Biochemist: How does a binder grip an exposed hydrophobic patch while accommodating the charges around it? That is the problem on this PaaA-like N-terminal domain-containing protein from Rhizobium. Our binder is a nanobody, numbered sequentially rather than by an antibody scheme.

The target: MHYFKPSLKRSHQVFVAGDGSIWIGKDSGKSKKIIQSPPPWVTGLVSKLDGEHTIPRILSELKSERYDLTKCDVQDFVSALAGCGLIEES

The starting binder: EVQLVESGGGLVQAGGSLGLSCSASGLRFSIYSFGWYRQAPGKQREFVARIDMFNETNYADTVKGRFTISRDNAKNTVYLQMNSLKPEDTAVYYCSSRLLFNPDYWGQGTLVTVSS

A model of the two together, with the target as the first chain:
Amino acid sequence: MHYFKPSLKRSHQVFVAGDGSIWIGKDSGKSKKIIQSPPPWVTGLVSKLDGEHTIPRILSELKSERYDLTKCDVQDFVSALAGCGLIEES
Amino acid sequence: EVQLVESGGGLVQAGGSLGLSCSASGLRFSIYSFGWYRQAPGKQREFVARIDMFNETNYADTVKGRFTISRDNAKNTVYLQMNSLKPEDTAVYYCSSRLLFNPDYWGQGTLVTVSS
């Protein structure tokens, strides 16, 4: 449990492309990271990384959207993004 | 339970090619980083290649230009294509998974022997 209300870094913008890929990049636009063919639960989760939702609330909202996820799944995704330097340090 | 199972090892002549696979289960494959490591008899395990969730890769200097790591999220599989093999590439190759704050997971390894 390393994040209370996880948030993507404010220096980065998120865009969901027409083909469903998720693009995460800095304001400069020179370096972008792309999630090709993300599972639908990844797309739903990324949109909730705004610093306003606790992990339990993120999980509850994703379950109401019928994703079969555990708390560990949400924590693991946040950890993956943090390991790539994309999560705001609290 | 998380399991990583390597396959594709074998005997190959120097200058040849070999493809390794690592099948992963028990984890949400698409968010993990994966790597290949190798250990020759009597030597320490060494890094070979790594791929993250964004398909960004890193290679040891000794394999750059000869080896290619890739992943297929639909098949929960990581690959290592090894070209221009040398006797020095002889080792047991291990697949590993990594996620920040989680323990690393390891396969049991697959033996690659490159004869001169």

Structural biologist: All the structures and binding effects here are computed predictions, not laboratory measurements. Each trial edits the best binder so far, the parent sequence.

Biochemist: What does Leu99Arg + Leu100Asp + Asn102Thr do to affinity?

Structural biologist: Predicted affinity falls. In the parent's CDR3, both leucines lie against the target helix around Ser79, and Asn102 hydrogen-bonds to target Asp76. The variant cannot be placed reliably, perhaps because charges replace that nonpolar packing.

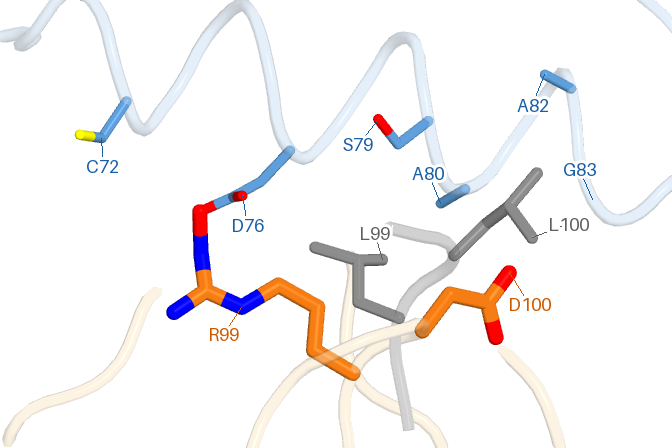
Leu99Arg and Leu100Asp near target Asp76, Ser79 and Ala80, with old side chains gray, new ones orange and target residues blue. Dashes in these pictures mark polar contacts in a single prediction; the description keeps to bonds found in a majority of the models.

Biochemist: Would Ile31Thr + Leu99Val raise or lower binding?

Structural biologist: Lower it, the prediction says. In CDR1, Thr31 keeps target Phe77 and trades Asp76 for Trp41. Val99 retains leucine's partners, so the contacts don't readily explain the loss.

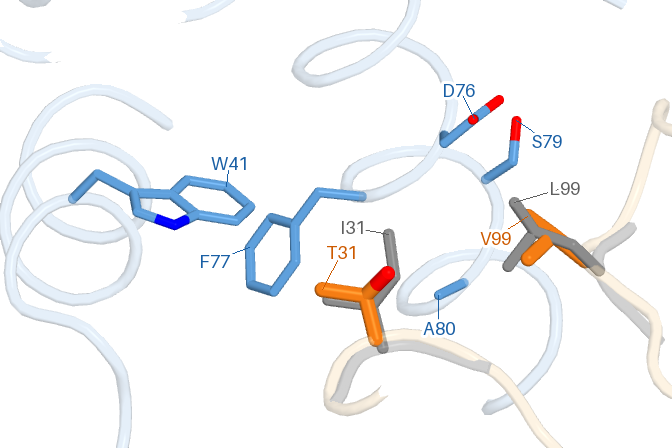
Ile31Thr and Leu99Val with target Trp41, Phe77 and Ala80.

Biochemist: Would Tyr32Asp + Phe54His + Leu99Ile bind better or worse?

Structural biologist: Far worse, as modelled, with no dependable pose. Phe54 in CDR2 normally covers target Lys33, Ile34, Ile35, Cys84 and Leu86. Histidine may be too polar there, though three edits share the result.

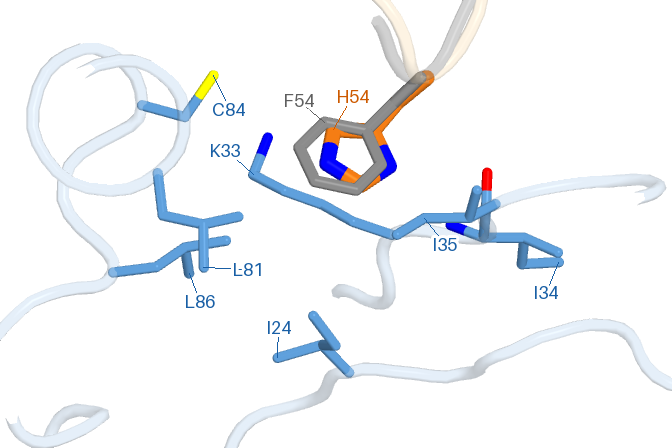
Phe54His on the parent's pose, near target Ile35, Cys84 and Leu86.

Biochemist: How does Leu99Glu alone affect affinity?

Structural biologist: Computed affinity drops sharply. Leu99 rests against target Asp76, Ser79 and Ala80. The variant's placement is uncertain, but a carboxylate there would plausibly repel that aspartate and be costly to strip of water.

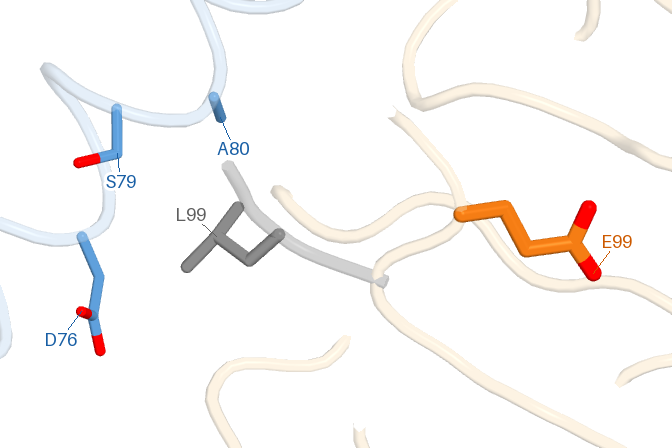
Leu99Glu on the parent's pose, beside target Asp76, Ser79 and Ala80.

Biochemist: Should Tyr32Glu raise or lower binding?

Structural biologist: It is expected to lower it. Tyr32 only grazes target Asp76, and glutamate finds no lasting partner. Contacts shift elsewhere: binder Arg28 gains a salt bridge to that aspartate, but Leu99 and Leu100 lose target Ala80 and Ala82, suggesting a disturbed fit along the helix.

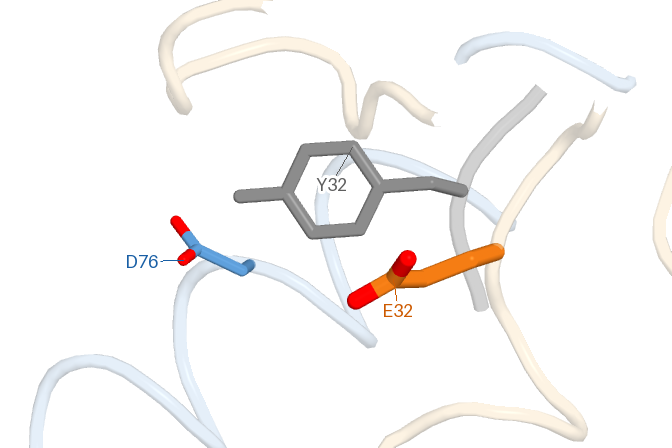
Tyr32Glu beside target Asp76.

Biochemist: Is Asp52Gly better or worse than the parent sequence?

Structural biologist: Far worse in the prediction, without a convincing pose. Asp52 merely brushes target Cys84, which hardly explains it. Glycine might make CDR2 too flexible.

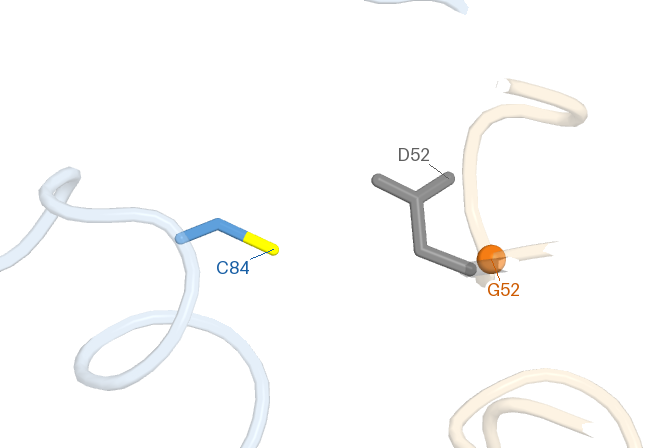
Asp52Gly beside target Cys84.

Biochemist: What is the effect of Arg28Lys + Ile31Thr + Phe54Asp?

Structural biologist: A large decrease in predicted affinity, with no reliable new contacts. Arg28 ordinarily leans on target Trp41 and forms a salt bridge with Asp73. Lysine keeps the charge, whereas Asp54 brings charge to a hydrophobic patch, making it my main suspect.

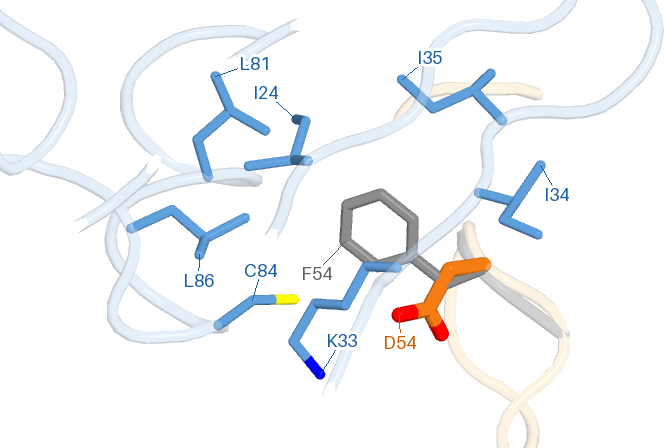
Phe54Asp on the parent's pose, facing target Ile35, Leu81 and Leu86.

Biochemist: Would binding rise or fall with Ile31Val + Phe54Tyr + Leu99Arg?

Structural biologist: It is predicted to fall steeply, and the pose is unresolved. The edits shorten a side chain against target Phe77, add a hydroxyl near Leu86 and put charge over Ala80. Any could contribute.

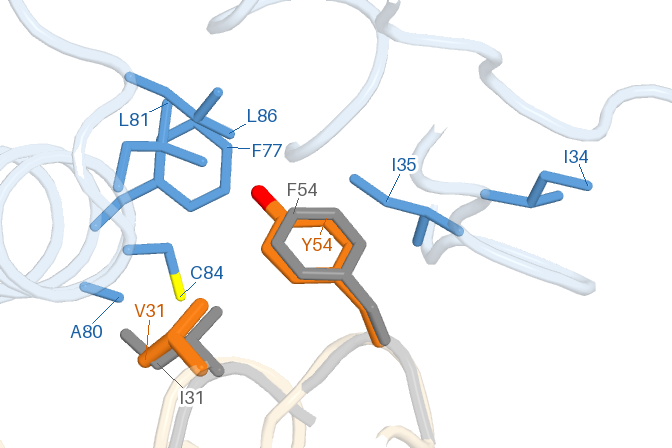
Phe54Tyr and Ile31Val on the parent's pose, with target Ile35, Phe77 and Leu86.

Biochemist: Does Tyr32Ser fare better or worse?

Structural biologist: Much worse, computationally, with no settled placement. Losing a glancing contact with target Asp76 seems insufficient. Since glutamate also hurts here, the ring may support the binder's own loops.

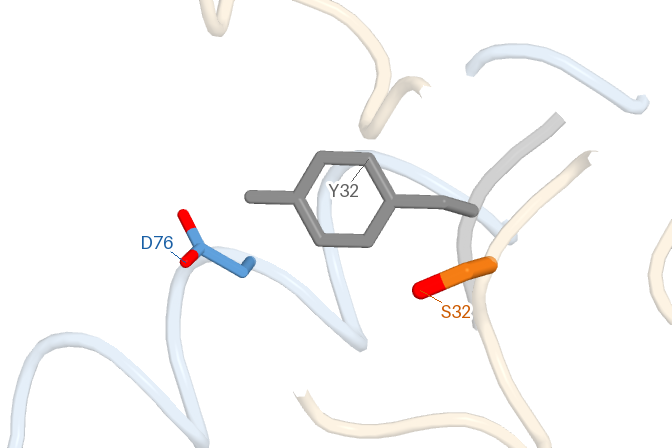
Tyr32Ser near target Asp76.

Biochemist: How does affinity respond to Phe54Trp + Leu99His?

Structural biologist: Modelled affinity decreases greatly, and no trustworthy complex emerges. Tryptophan may crowd the patch around target Ile35, or histidine may suit target Ala80 poorly.

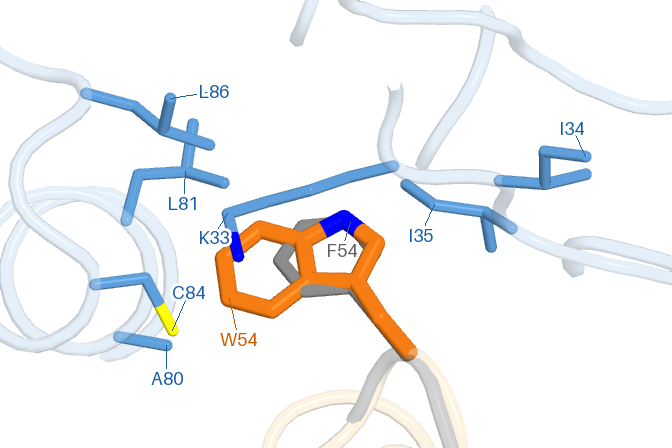
Phe54Trp on the parent's pose, near target Ile35, Leu81 and Cys84.

Biochemist: Would Ser30Arg + Asp52Leu + Leu100Ala raise or lower binding?

Structural biologist: Lower it greatly, by prediction. Ser30 and Asp52 only skim target Pro39 and Cys84, so larger replacements might not fit, while alanine offers less surface to target Ser79 and Ala82. Without a credible pose, that remains conjecture.

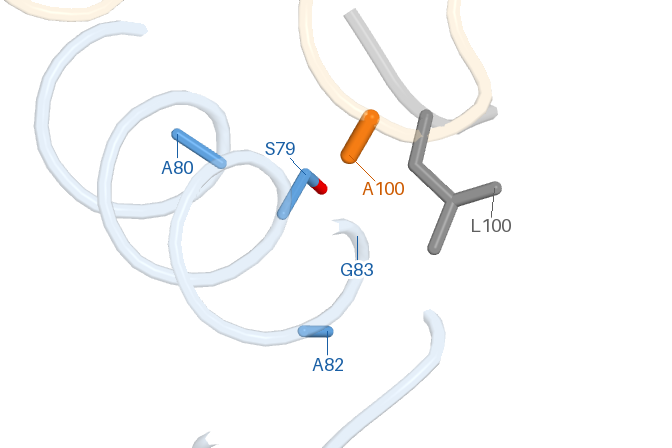
Leu100Ala on the parent's pose, with target Ser79, Ala82 and Gly83.

Biochemist: And Asp52Val + Leu99Arg, better or worse?

Structural biologist: Predicted binding is far worse, so the starting binder remains the parent sequence. No clear pose supports pairing Arg99 with nearby target Asp76. Leucine's packing may matter more, although losing Asp52 could also be responsible.

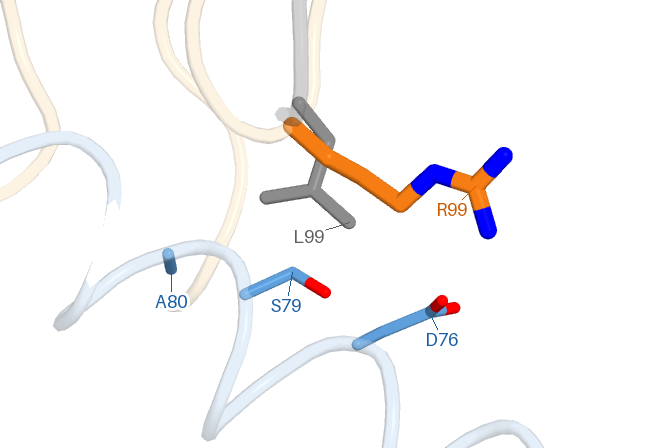
Leu99Arg on the parent's pose, beside target Asp76, Ser79 and Ala80.

Biochemist: What does Glu56Lys + Asn102Arg do to affinity?

Structural biologist: Predicted affinity increases, and this becomes the parent sequence. Position 56 gives up its salt bridge to target Lys33, while position 102 exchanges a hydrogen bond for a salt bridge with target Asp76. The new pair may outweigh the old, but neither edit is tested alone.

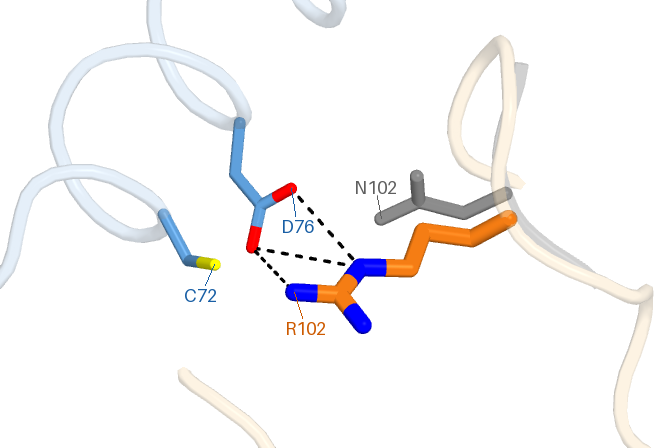
Asn102Arg with target Cys72 and Asp76.

Biochemist: Against that parent, would Arg28Ile + Asp52Asn + Phe54Ile raise or lower binding?

Structural biologist: Lower it substantially, in the model. The pose shifts, and Ile28 still touches target Trp41 and Asp73 but cannot form the salt bridge. Asn52 scarcely reaches target Cys84, which Asp52 now rests against. Ile54 keeps only target Lys33 and Cys84, leaving much of the hydrophobic patch.

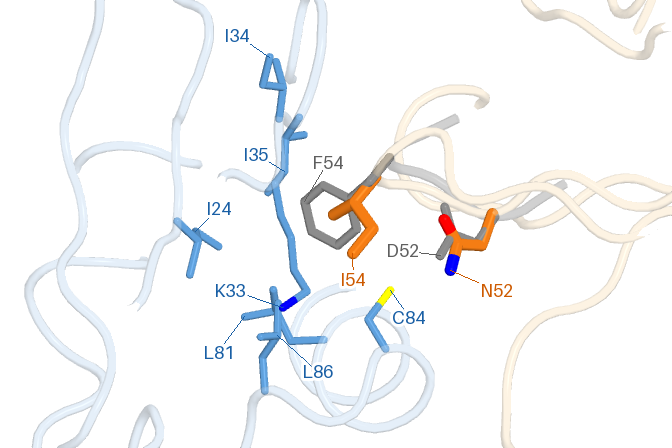
Phe54Ile and Asp52Asn with target Lys33, Ile35 and Cys84.

Biochemist: Would Arg28Tyr + Asp52Pro + Phe54Ile bind better or worse?

Structural biologist: Far worse is the prediction, with no secure placement. Tyrosine cannot replace the charge facing target Asp73, proline may distort CDR2, and isoleucine may again cover the patch poorly.

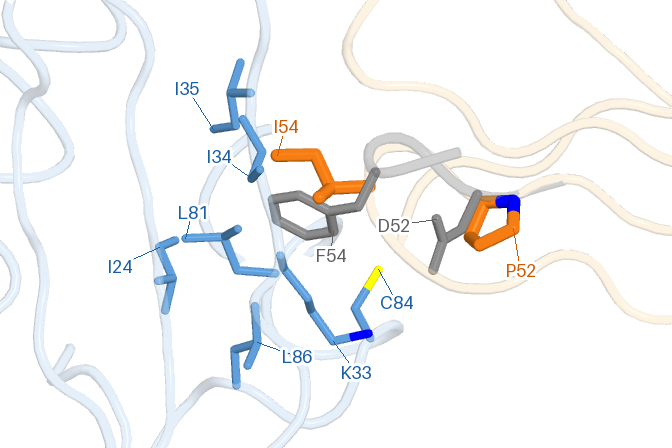
Phe54Ile and Asp52Pro on the parent's pose, near target Ile35, Cys84 and Leu86.

Biochemist: How does Ser30Ala + Phe54Leu + Leu100Pro affect affinity?

Structural biologist: Computed affinity rises, and all three edits carry forward. Ala30 gains packing against target Pro39, and Pro100 keeps target Ser79 while swapping Ala82 for Ala80. Leu54 loses target Ile24 and Leu81 but holds Lys33, Ile35, Cys84 and Leu86, and its backbone hydrogen-bonds to that of Ile34.

Binder Arg28 and framework Asn73 also gain hydrogen bonds to the target backbone, at Asp68 and Gln36 respectively. Leucine, branching farther from the backbone than isoleucine, may let CDR2 settle against the target strand, though the credit cannot be divided.

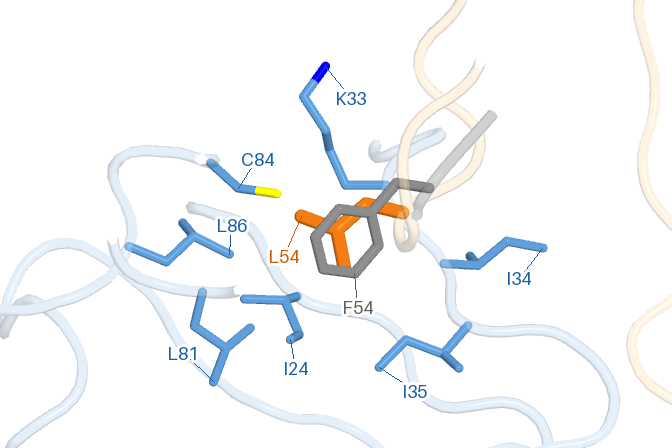
Phe54Leu with target Lys33, Ile34, Ile35, Cys84 and Leu86.

Biochemist: Should Arg28Gly raise or lower binding?

Structural biologist: It is expected to lower it sharply, leaving no reliable pose. Glycine removes the side chain that meets target Trp41, Asp68 and Asp73, suggesting that arginine anchors this edge through packing, hydrogen bonding and charge.

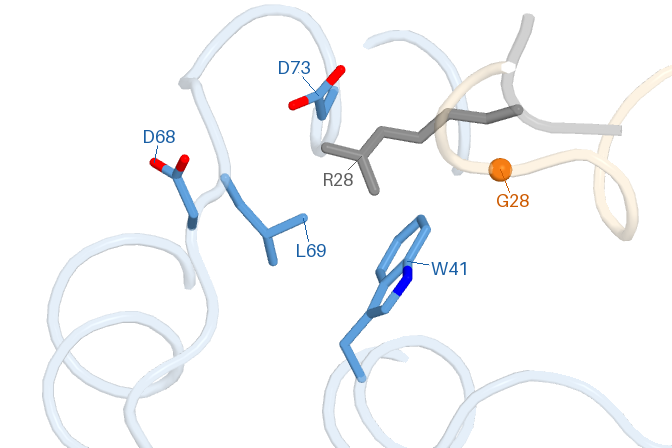
Arg28Gly with target Trp41, Asp68 and Asp73.

Biochemist: Is Ile31Thr alone better or worse?

Structural biologist: Better, as predicted, and it is kept. Thr31 retains target Asp76 and Phe77 but loses Trp41, while binder Met53 trades target Ile35 for Cys84. Those contacts don't clearly explain the gain. The earlier losses involving this edit come with other edits and a different parent.

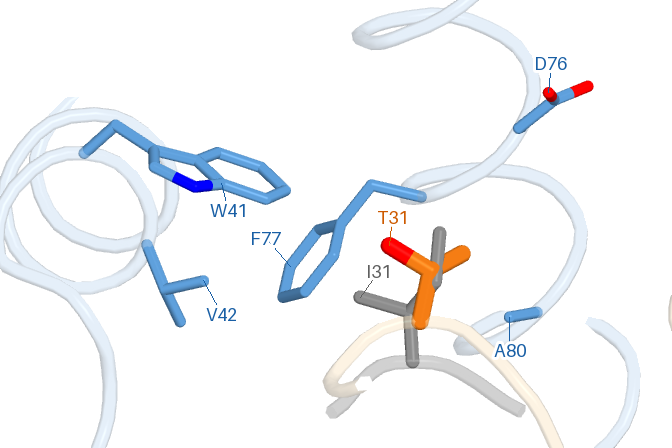
Ile31Thr with target Trp41, Asp76 and Phe77.

Biochemist: Which design is best overall?

Structural biologist: The one carrying Ser30Ala + Ile31Thr + Phe54Leu + Glu56Lys + Leu100Pro + Asn102Arg. It has a confidently modelled interface and is predicted to bind far better than the start.

Its sequence: EVQLVESGGGLVQAGGSLGLSCSASGLRFATYSFGWYRQAPGKQREFVARIDMLNKTNYADTVKGRFTISRDNAKNTVYLQMNSLKPEDTAVYYCSSRLPFRPDYWGQGTLVTVSS

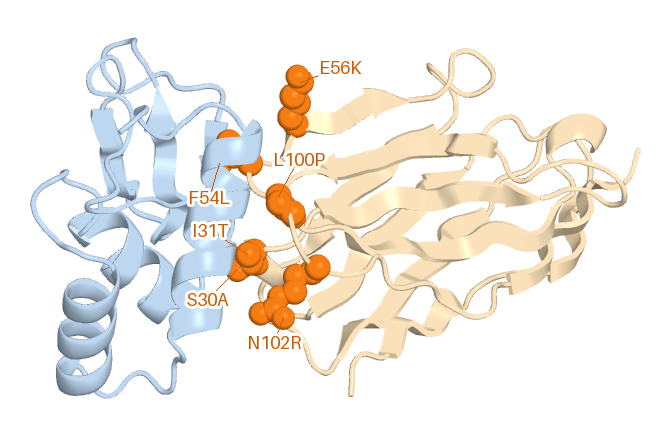
The final complex, with the target pale blue, the binder pale orange and side chains differing from the start as orange spheres.

Biochemist: So what does this target want from a binder?

Structural biologist: The predictions favor a hydrophobic center: binder Met53 against target Phe77, Ala80 and Leu81, Leu54 against Ile35, Cys84 and Leu86, and Leu99 over Asp76 and Ala80. Around it they favor arginines at binder positions 28 and 102, paired with target Asp73 and Asp76, and hydrogen bonds to the target backbone at Ile34 and Gln36. Compact Ala30, Thr31 and Pro100 fit the binder's rim, though only threonine's benefit is isolated.

They argue for keeping binder Tyr32 and Asp52 despite their sparse contacts, and against removing Arg28 or putting an acid at 99. Other replacements at 99, and polar, bulkier or beta-branched side chains at 54, also look unfavorable, but that evidence comes only from combined edits.